# Changes to a minibinder against RimI

The target is the ribosomal protein S18 acetylase RimI from Anaerotignum.

Target sequence: MGKTEMMSKEMRQAVLEDVPTILALLQKRIDWMDEKGLYQWNKTAYLTVYPAEYFAERIGENSVFLAMDGDKAIGVIALFDVDPRWDNDKDAYYVHHLATDPAYPGLGREILTFAETYARNAGKEVLRLDSQKVNDDLSRYYEALGYPAVGECIDGAYVGIKREKPLNG

Starting binder sequence: MTEEEAREFIAFLLRKFRERGITPHPSNMSVEAIMELYASGGGGWLTREEFEEIYRQFQEERAQ

Computed backbone of the complex, before any changes:
Amino acid sequence: MGKTEMMSKEMRQAVLEDVPTILALLQKRIDWMDEKGLYQWNKTAYLTVYPAEYFAERIGENSVFLAMDGDKAIGVIALFDVDPRWDNDKDAYYVHHLATDPAYPGLGREILTFAETYARNAGKEVLRLDSQKVNDDLSRYYEALGYPAVGECIDGAYVGIKREKPLNG
Amino acid sequence: MTEEEAREFIAFLLRKFRERGITPHPSNMSVEAIMELYASGGGGWLTREEFEEIYRQFQEERAQ
């Protein structure tokens, strides 16, 4: 029991029974954003845009992964094969819904490392994401992780910086 | 438009988008984005014609 209880965080694919857990994790991150006075998901109808049935559909596509600390879900990430905000000109995964339990600082980097390995093993050329253009802290975060800007996207009120990390080099 | 009206309009818009299989970016579904859309009478990510029709439908639903 002792050594097993000391095991580190693990990644797994989400299953349909995880939908309530995913929504609770995202809500916890949204509440944290409110607590910190941020202008991010918390100022949008995020979980009405992405309700339970949205995540159930994505889980049916094997696109959603959880980071686990024992039985506790501490992070979520979705990896899609296509993204309407991109030209889809390379074999890529597109990162969406990356959220971590605020009690686990630095976990976002660990989850992205998993995603990079997963994408590389699937033969993808790049791992792609977009982030709010006006959020300088987030831009510095992704730049430091090896995701340089490669363009911009506009989707109504959203202006994002398109970022990609090469996986084969 | 009040913040409560904006939240109601967001809920309405999302029901209509879901009927069409459309998932909008959540930044378009904030109270601020909707109030700006309302104040401009369209523009942005909806044409004026699209906004006027959708807003008319919203008002009809609220009147029930």
């Amino acid at each position: 029991m002792g050594k097993t209880e000391m095991m580190s965080k693990e990644m797994r694919q989400a299953v349909l029974e995880d939908v309530p857990t995913i929504l609770a994790l995202l809500q916890k991150r949204i509440d944290w954003m409110d607590e910190k006075g941020l202008y991010q998901w918390n100022k949008t109808a995020y979980l009405t845009v992405y309700p339970a049935e949205y995540f159930a559909e994505r889980i049916g596509e094997n696109s959603v992964f959880l980071a686990m600390d024992g039985d506790k879900a501490i992070g979520v990430i979705a990896l899609f094969d296509v993204d309407p905000r991109w030209d889809n000109d390379k074999d890529a995964y597109y990162v969406h819904h990356l959220a971590t339990d605020p009690a686990y600082p630095g976990l976002g980097r660990e989850i992205l490392t998993f995603a990079e390995t997963y994408a590389r093993n699937a033969g993808k050329e790049v791992l792609r994401l977009d982030s709010q253009k006006v959020n300088d802290d987030l831009s510095r975060y992704y730049e430091a992780l090896g995701y340089p800007a490669v363009g911009e996207c506009i989707d109504g009120a959203y202006v994002g910086i398109k970022r990609e990390k090469p996986l084969n080099g | 438009m009040t913040e409560e009206e904006a939240r109601e309009f967001i809920a309405f818009l999302l029901r209509k988008f879901r009927e069409r299989g459309i998932t909008p970016h959540p930044s378009n579904m904030s109270v601020e984005a909707i109030m700006e859309l309302y104040a401009s009478g369209g523009g942005g990510w909806l044409t004026r014609e699209e906004f006027e029709e959708i807003y008319r439908q919203f008002q009809e639903e609220r009147a029930q």

Nothing here has been assayed: all structures and effects on binding are a model's predictions.

## P26I/M29R

What happens when P26I/M29R puts isoleucine and arginine into the loop after the binder's first helix?

The variant is computed to be highly unfavorable, so the starting design remains the parent, the best design so far. In that design, binder P26 rests against target T44, Y46, V49 and Y50, while binder M29 touches target V49 and shares a backbone hydrogen bond with target A45. The variant has no reliable placement on the target. Losing proline's rigid ring or putting a charge beside valine could each be responsible.

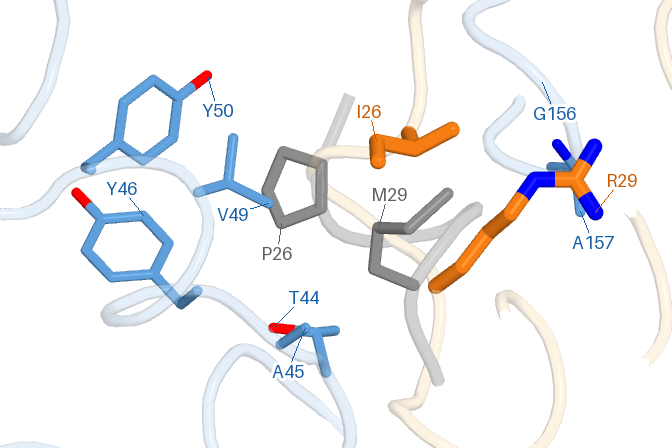
P26I/M29R near target T44, A45, Y46, V49 and Y50, with old side chains in gray, new ones in orange and target residues in blue. In every panel, a dashed line is a polar contact in that particular model; the discussion ignores those that don't recur across predictions.

## G41R/G44S

How does the binder fare when G41R/G44S replaces two glycines in the loop after its second helix?

The calculation favors this variant, which becomes the parent. Neither glycine has a lasting contact with the target. Binder R41 has none either, and S44 only grazes target G156.

The larger differences lie elsewhere. Binder P26 gains packing and a backbone hydrogen bond with target A45 but leaves target T44, and binder N28 adds a hydrogen bond to target D155. The hydrogen bonds from binder M29 to target A45 and from binder E32 to target Y39 disappear. A less flexible loop may reseat the binder, though neither change can be credited alone.

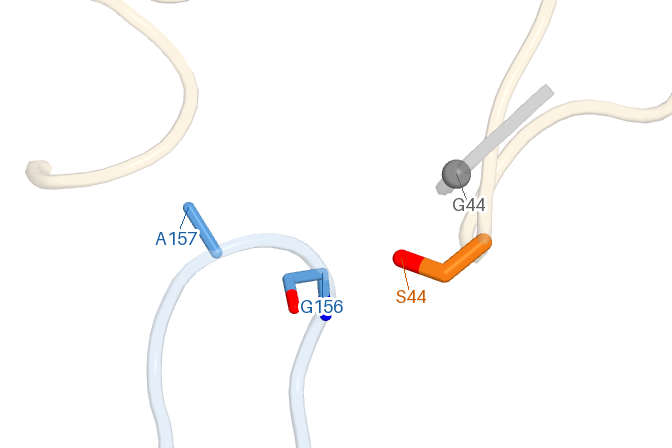
G44S beside target G156 and A157.

## T23F/P24M/N28H

What follows from T23F/P24M/N28H, which enlarges three side chains in the binder's first loop?

This variant is expected to be a much weaker binder and is dropped. In the parent, binder T23 lies against target Y50 and binder P24 against target V49. Binder N28 sits on target G156 and hydrogen bonds with D155 and A157, including their backbones. The model cannot place the variant with confidence, perhaps because this closely fitted loop has little room for extra bulk.

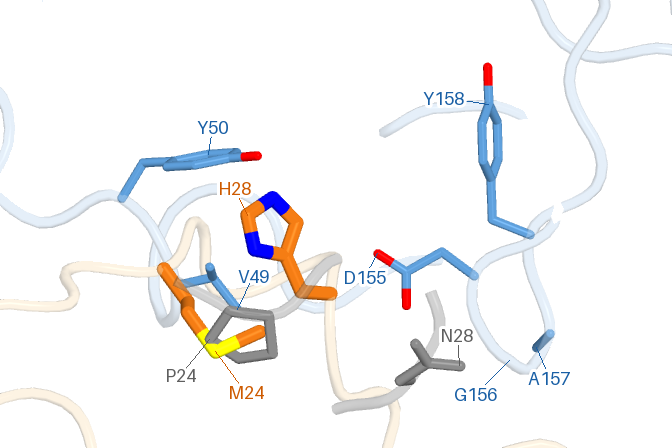
P24M/N28H laid onto the parent's pose, with target V49, Y50 and D155 to Y158.

## N28L/S44G

What does N28L/S44G do by making one binder loop position nonpolar and returning another to glycine?

The pair is expected to reduce affinity, and the parent stays. Binder L28 still lies on target G156, but asparagine's hydrogen bonds to D155 and A157 are gone. Binder G44 also gives up serine's faint touch on target G156. Leucine resembles asparagine in shape but lacks its amide, so the missing hydrogen bonds are a likely cause, although the glycine may contribute.

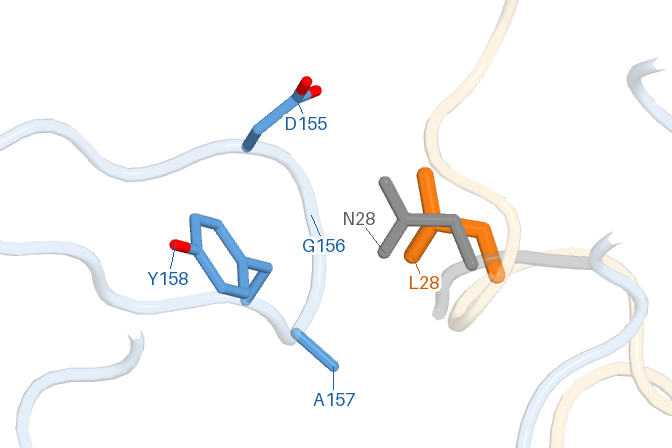
N28L beside target D155, G156, A157 and Y158.

## P26L/N28H

How does the binder's first loop respond to the leucine and histidine of P26L/N28H?

The calculation strongly disfavors them, and neither is kept. The parent uses P26 to grip target A45, Y46, V49 and Y50, and N28 to hydrogen bond with target D155 and A157. With both replaced, no dependable bound arrangement emerges. The loop plausibly loses its hold on both patches at once.

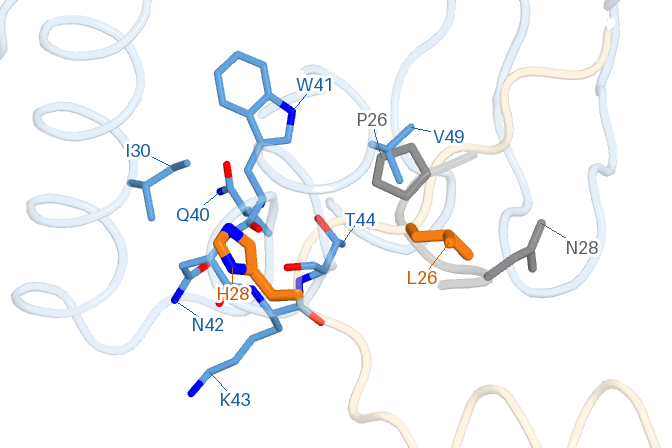
P26L/N28H superimposed on the parent's pose, with target I30, Q40 to T44 and V49.

## N28I/M29F

What is the effect of N28I/M29F, which sets branched and aromatic side chains together in the same binder loop?

It is predicted to be severely damaging, so the parent is unchanged. Isoleucine cannot supply the side-chain hydrogen bonds that binder N28 offers to target D155 and A157. Phenylalanine is also broader and stiffer than the methionine lying on target V49. Either could matter, but the variant's position is too uncertain to assign new contacts.

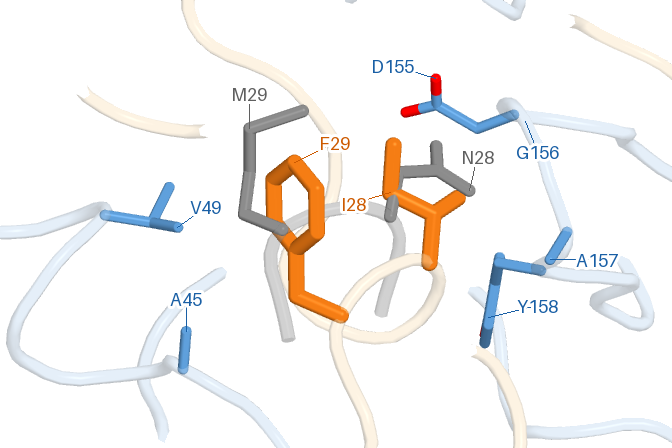
N28I/M29F with target A45, V49 and D155 to Y158.

## S30T

What comes of S30T, which adds a methyl group in the loop just before the binder's second helix?

This change is expected to enhance affinity and is carried forward. Binder S30 only brushes target A45, whereas T30 packs against target T44. Binder P26 regains contact with T44 as well. Threonine probably fills a small gap with its methyl while keeping a hydroxyl suited to a polar neighbor.

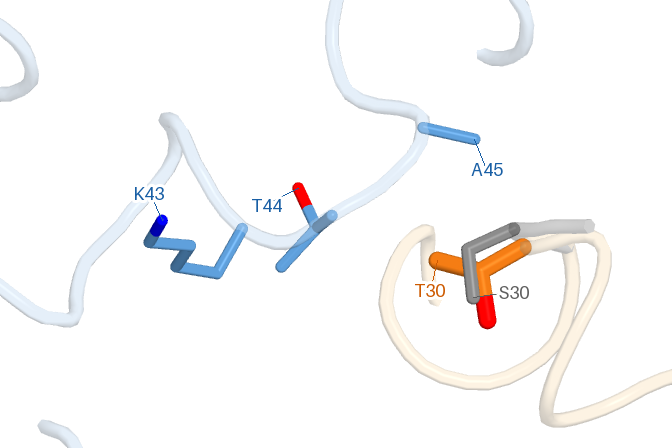
S30T near target K43, T44 and A45.

## R15E

What happens when R15E reverses a charge on the binder's first helix?

The reversal is computed to be unfavorable, and R15 is retained. Neither arginine nor glutamate holds a steady contact with the target here, so the contacts do not explain the result. Longer-range electrostatics or an effect on the helix are possibilities.

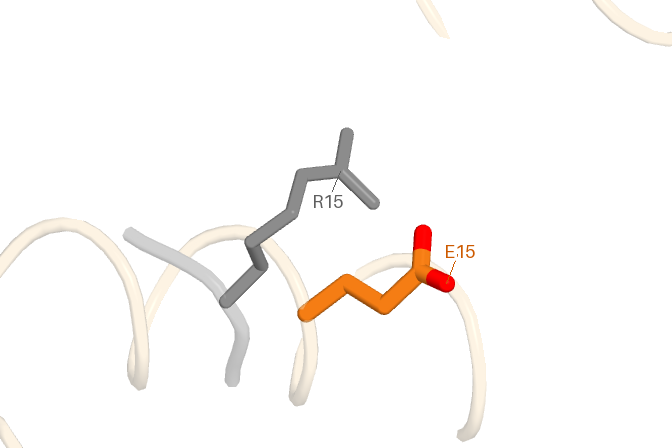
R15E on the binder, with no target residue near enough to draw.

## A11E/P26G/R48E

How does A11E/P26G/R48E fare, with glutamates in the binder's first and third helices and glycine in its first loop?

A far weaker binder is expected, and the variant is set aside. Binder A11 and R48 have no persistent target partners, but P26 nestles among target T44, A45, Y46, V49 and Y50. The variant cannot be reliably positioned. Glycine removes both the ring's packing surface and its restraint on the backbone, making it a natural suspect, though the added negative charge may also count.

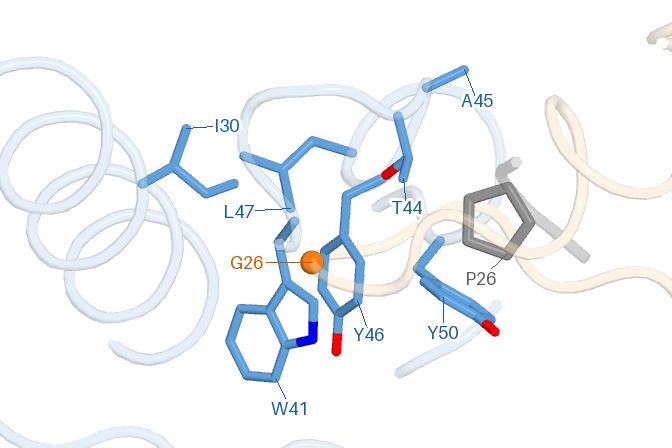
P26G overlaid on the parent's pose, with target residues including T44, A45, Y46 and Y50.

## S27A/T30Y

What results when S27A/T30Y trims one side chain in the binder's first loop and enlarges another?

The combination is heavily disfavored by the calculation and is not adopted. In the parent, binder S27 lies against target A157 and Y158, and binder T30 against target T44. No trustworthy pose is found for the variant. Tyrosine may overfill a space that suits threonine, and losing serine's hydroxyl could unsettle the loop.

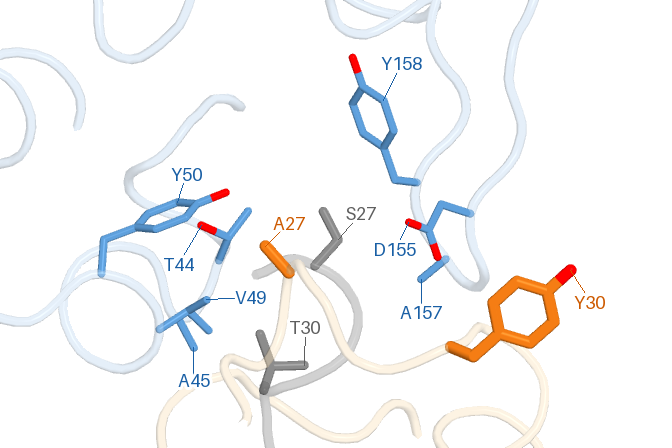
S27A/T30Y laid onto the parent's pose, with target residues including T44, A45, A157 and Y158.

## N28Y

What does N28Y do as the only change to the binder's first loop?

It is expected to reduce affinity sharply, so asparagine stays. Binder Y28 still rests on target G156 and hydrogen bonds to its backbone, but the bonds to D155 and A157 are lost. Neighboring binder S27 trades its packing against target A157 and Y158 for a hydrogen bond to the A157 backbone, and binder P26 leaves target T44. The new bonds apparently cannot make up for the close fit of a short amide against this target loop.

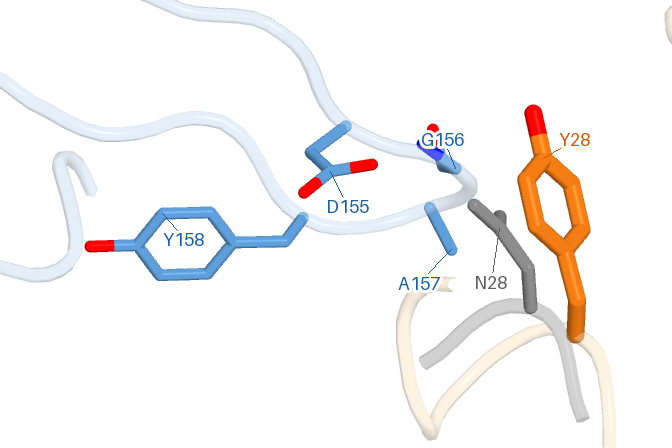
N28Y next to target D155, G156, A157 and Y158.

## L14F

How does the design respond when L14F places an aromatic ring on the binder's first helix?

The change is predicted to be highly damaging, and leucine is kept. Binder L14 meets target T48 in the parent, whereas F14 meets V49 instead. Binder S27 also loses contact with target A157. Since both side chains are hydrophobic, shape is the likelier issue: the rigid ring may shift how the helix and loop sit.

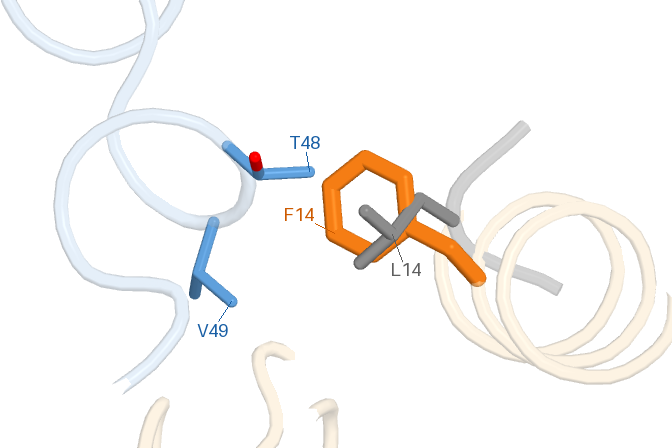
L14F with target T48 and V49.

## A11L/A39R/G43A

What is the outcome of A11L/A39R/G43A, spread over the binder's first helix, its second helix and the loop that follows?

The set is computed to be favorable, and all three changes enter the parent. None of the old residues touches the target consistently. Binder L11 now just reaches target T48, while R39 and A43 make no lasting contact, and binder N28 and W45 stop packing against target G156. These contacts hardly explain the gain. Leucine may add a little surface at the edge, or alanine may steady the loop, but no variant separates the three.

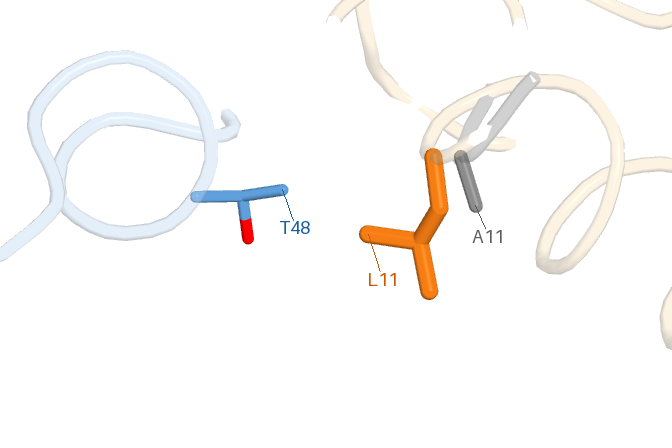
A11L beside target T48.

## P26S/R41S/R48E

What follows when P26S/R41S/R48E puts serines in two binder loops and glutamate in the third helix?

The calculation disfavors the variant by a wide margin, leaving the parent in place. Binder R41 and R48 have no stable target contacts, while P26 packs against target A45, Y46, V49 and Y50. The variant's bound position is unresolved. A small polar serine seems a poor substitute on this largely nonpolar patch, although losing the arginines could contribute.

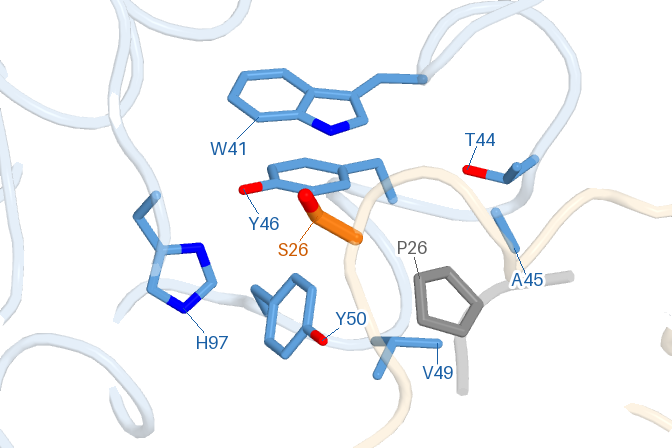
P26S superimposed on the parent's pose, with target residues including A45, Y46, V49 and Y50.

## L14A/P26K/N28D

How does the binder fare when L14A/P26K/N28D shortens a first-helix side chain and puts opposite charges in the first loop?

Affinity is expected to fall greatly, and the changes are discarded. The binder takes a different pose. Its A14 keeps contact with target T48 but not V49. Binder K26 leaves target Y46, V49 and Y50 to lie along K43, T44 and A45, hydrogen bonding to the backbones of N42 and K43. Binder D28 has no steady partner, possibly because aspartate lacks the amide's hydrogen bond donor and would repel target D155.

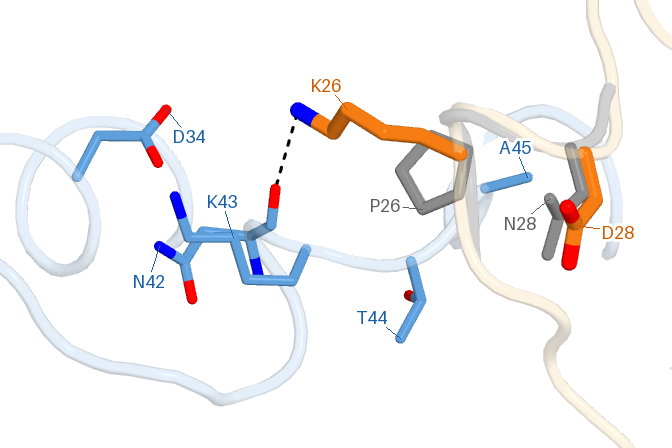
P26K/N28D with the parent laid onto the variant's pose, near target D34 and N42 to A45.

## I54L

What happens when I54L moves a side-chain branch in the binder's third helix?

The change is predicted to be tolerated, with about the same outcome as the parent, and is not carried forward. Neither residue engages the target steadily. Binder R18 gains a salt bridge to target E53, but this brings no clear computed benefit.

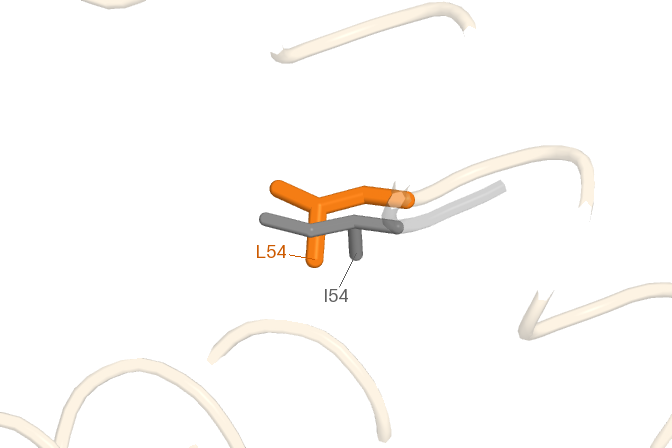
I54L on the binder, with no target residue close enough to show.

## The resulting design

The best design carries A11L/S30T/A39R/G41R/G43A/G44S. It is expected to be a much stronger binder than the starting design, and its interface is modelled with confidence.

Final binder sequence: MTEEEAREFILFLLRKFRERGITPHPSNMTVEAIMELYRSRGASWLTREEFEEIYRQFQEERAQ

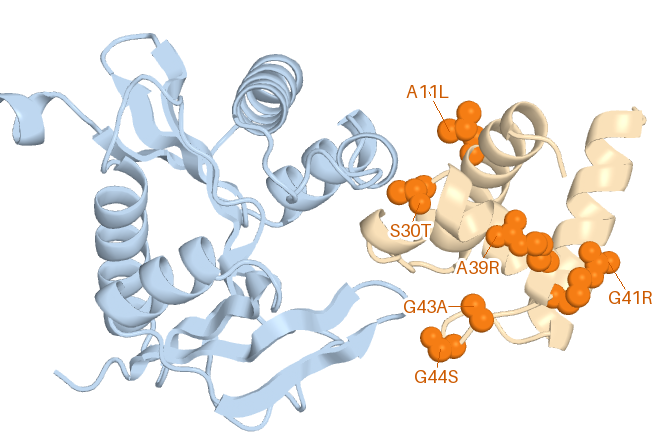
The whole final complex, with the target in pale blue, the binder in pale orange and side chains that differ from the start as orange spheres.

## What RimI wants from a binder

The predictions favor a closely fitted binder loop spanning two target patches, T44 to Y50 and D155 to Y158. At binder position 26 they favor proline, which packs against target A45, Y46, V49 and Y50 and shares a backbone hydrogen bond with A45. Every variant lacking it is strongly disfavored, although each carries other changes too. At position 28 they favor asparagine, whose compact amide suits target D155 and A157. Variants with nonpolar, aromatic or acidic replacements all fare worse, with only tyrosine tested alone.

Around these, binder T23 meets target Y50, and binder H25 meets target R85, D155 and Y158. The binder's small S27 lies on target A157 and Y158, and its flexible M29 on target V49. Threonine is favored over serine at binder position 30, against target T44. On the binder's first helix, leucine at 14 covers target T48 and V49, and arginine at 18 pairs with target E57 beside E53.

The predictions argue against added bulk in the contact loop beyond threonine's methyl, against phenylalanine at binder position 14 and against glutamate at 15. Outside the main interface, they favor the two sets of changes that replace glycines in the binder's second loop and add an arginine, though the reason remains uncertain.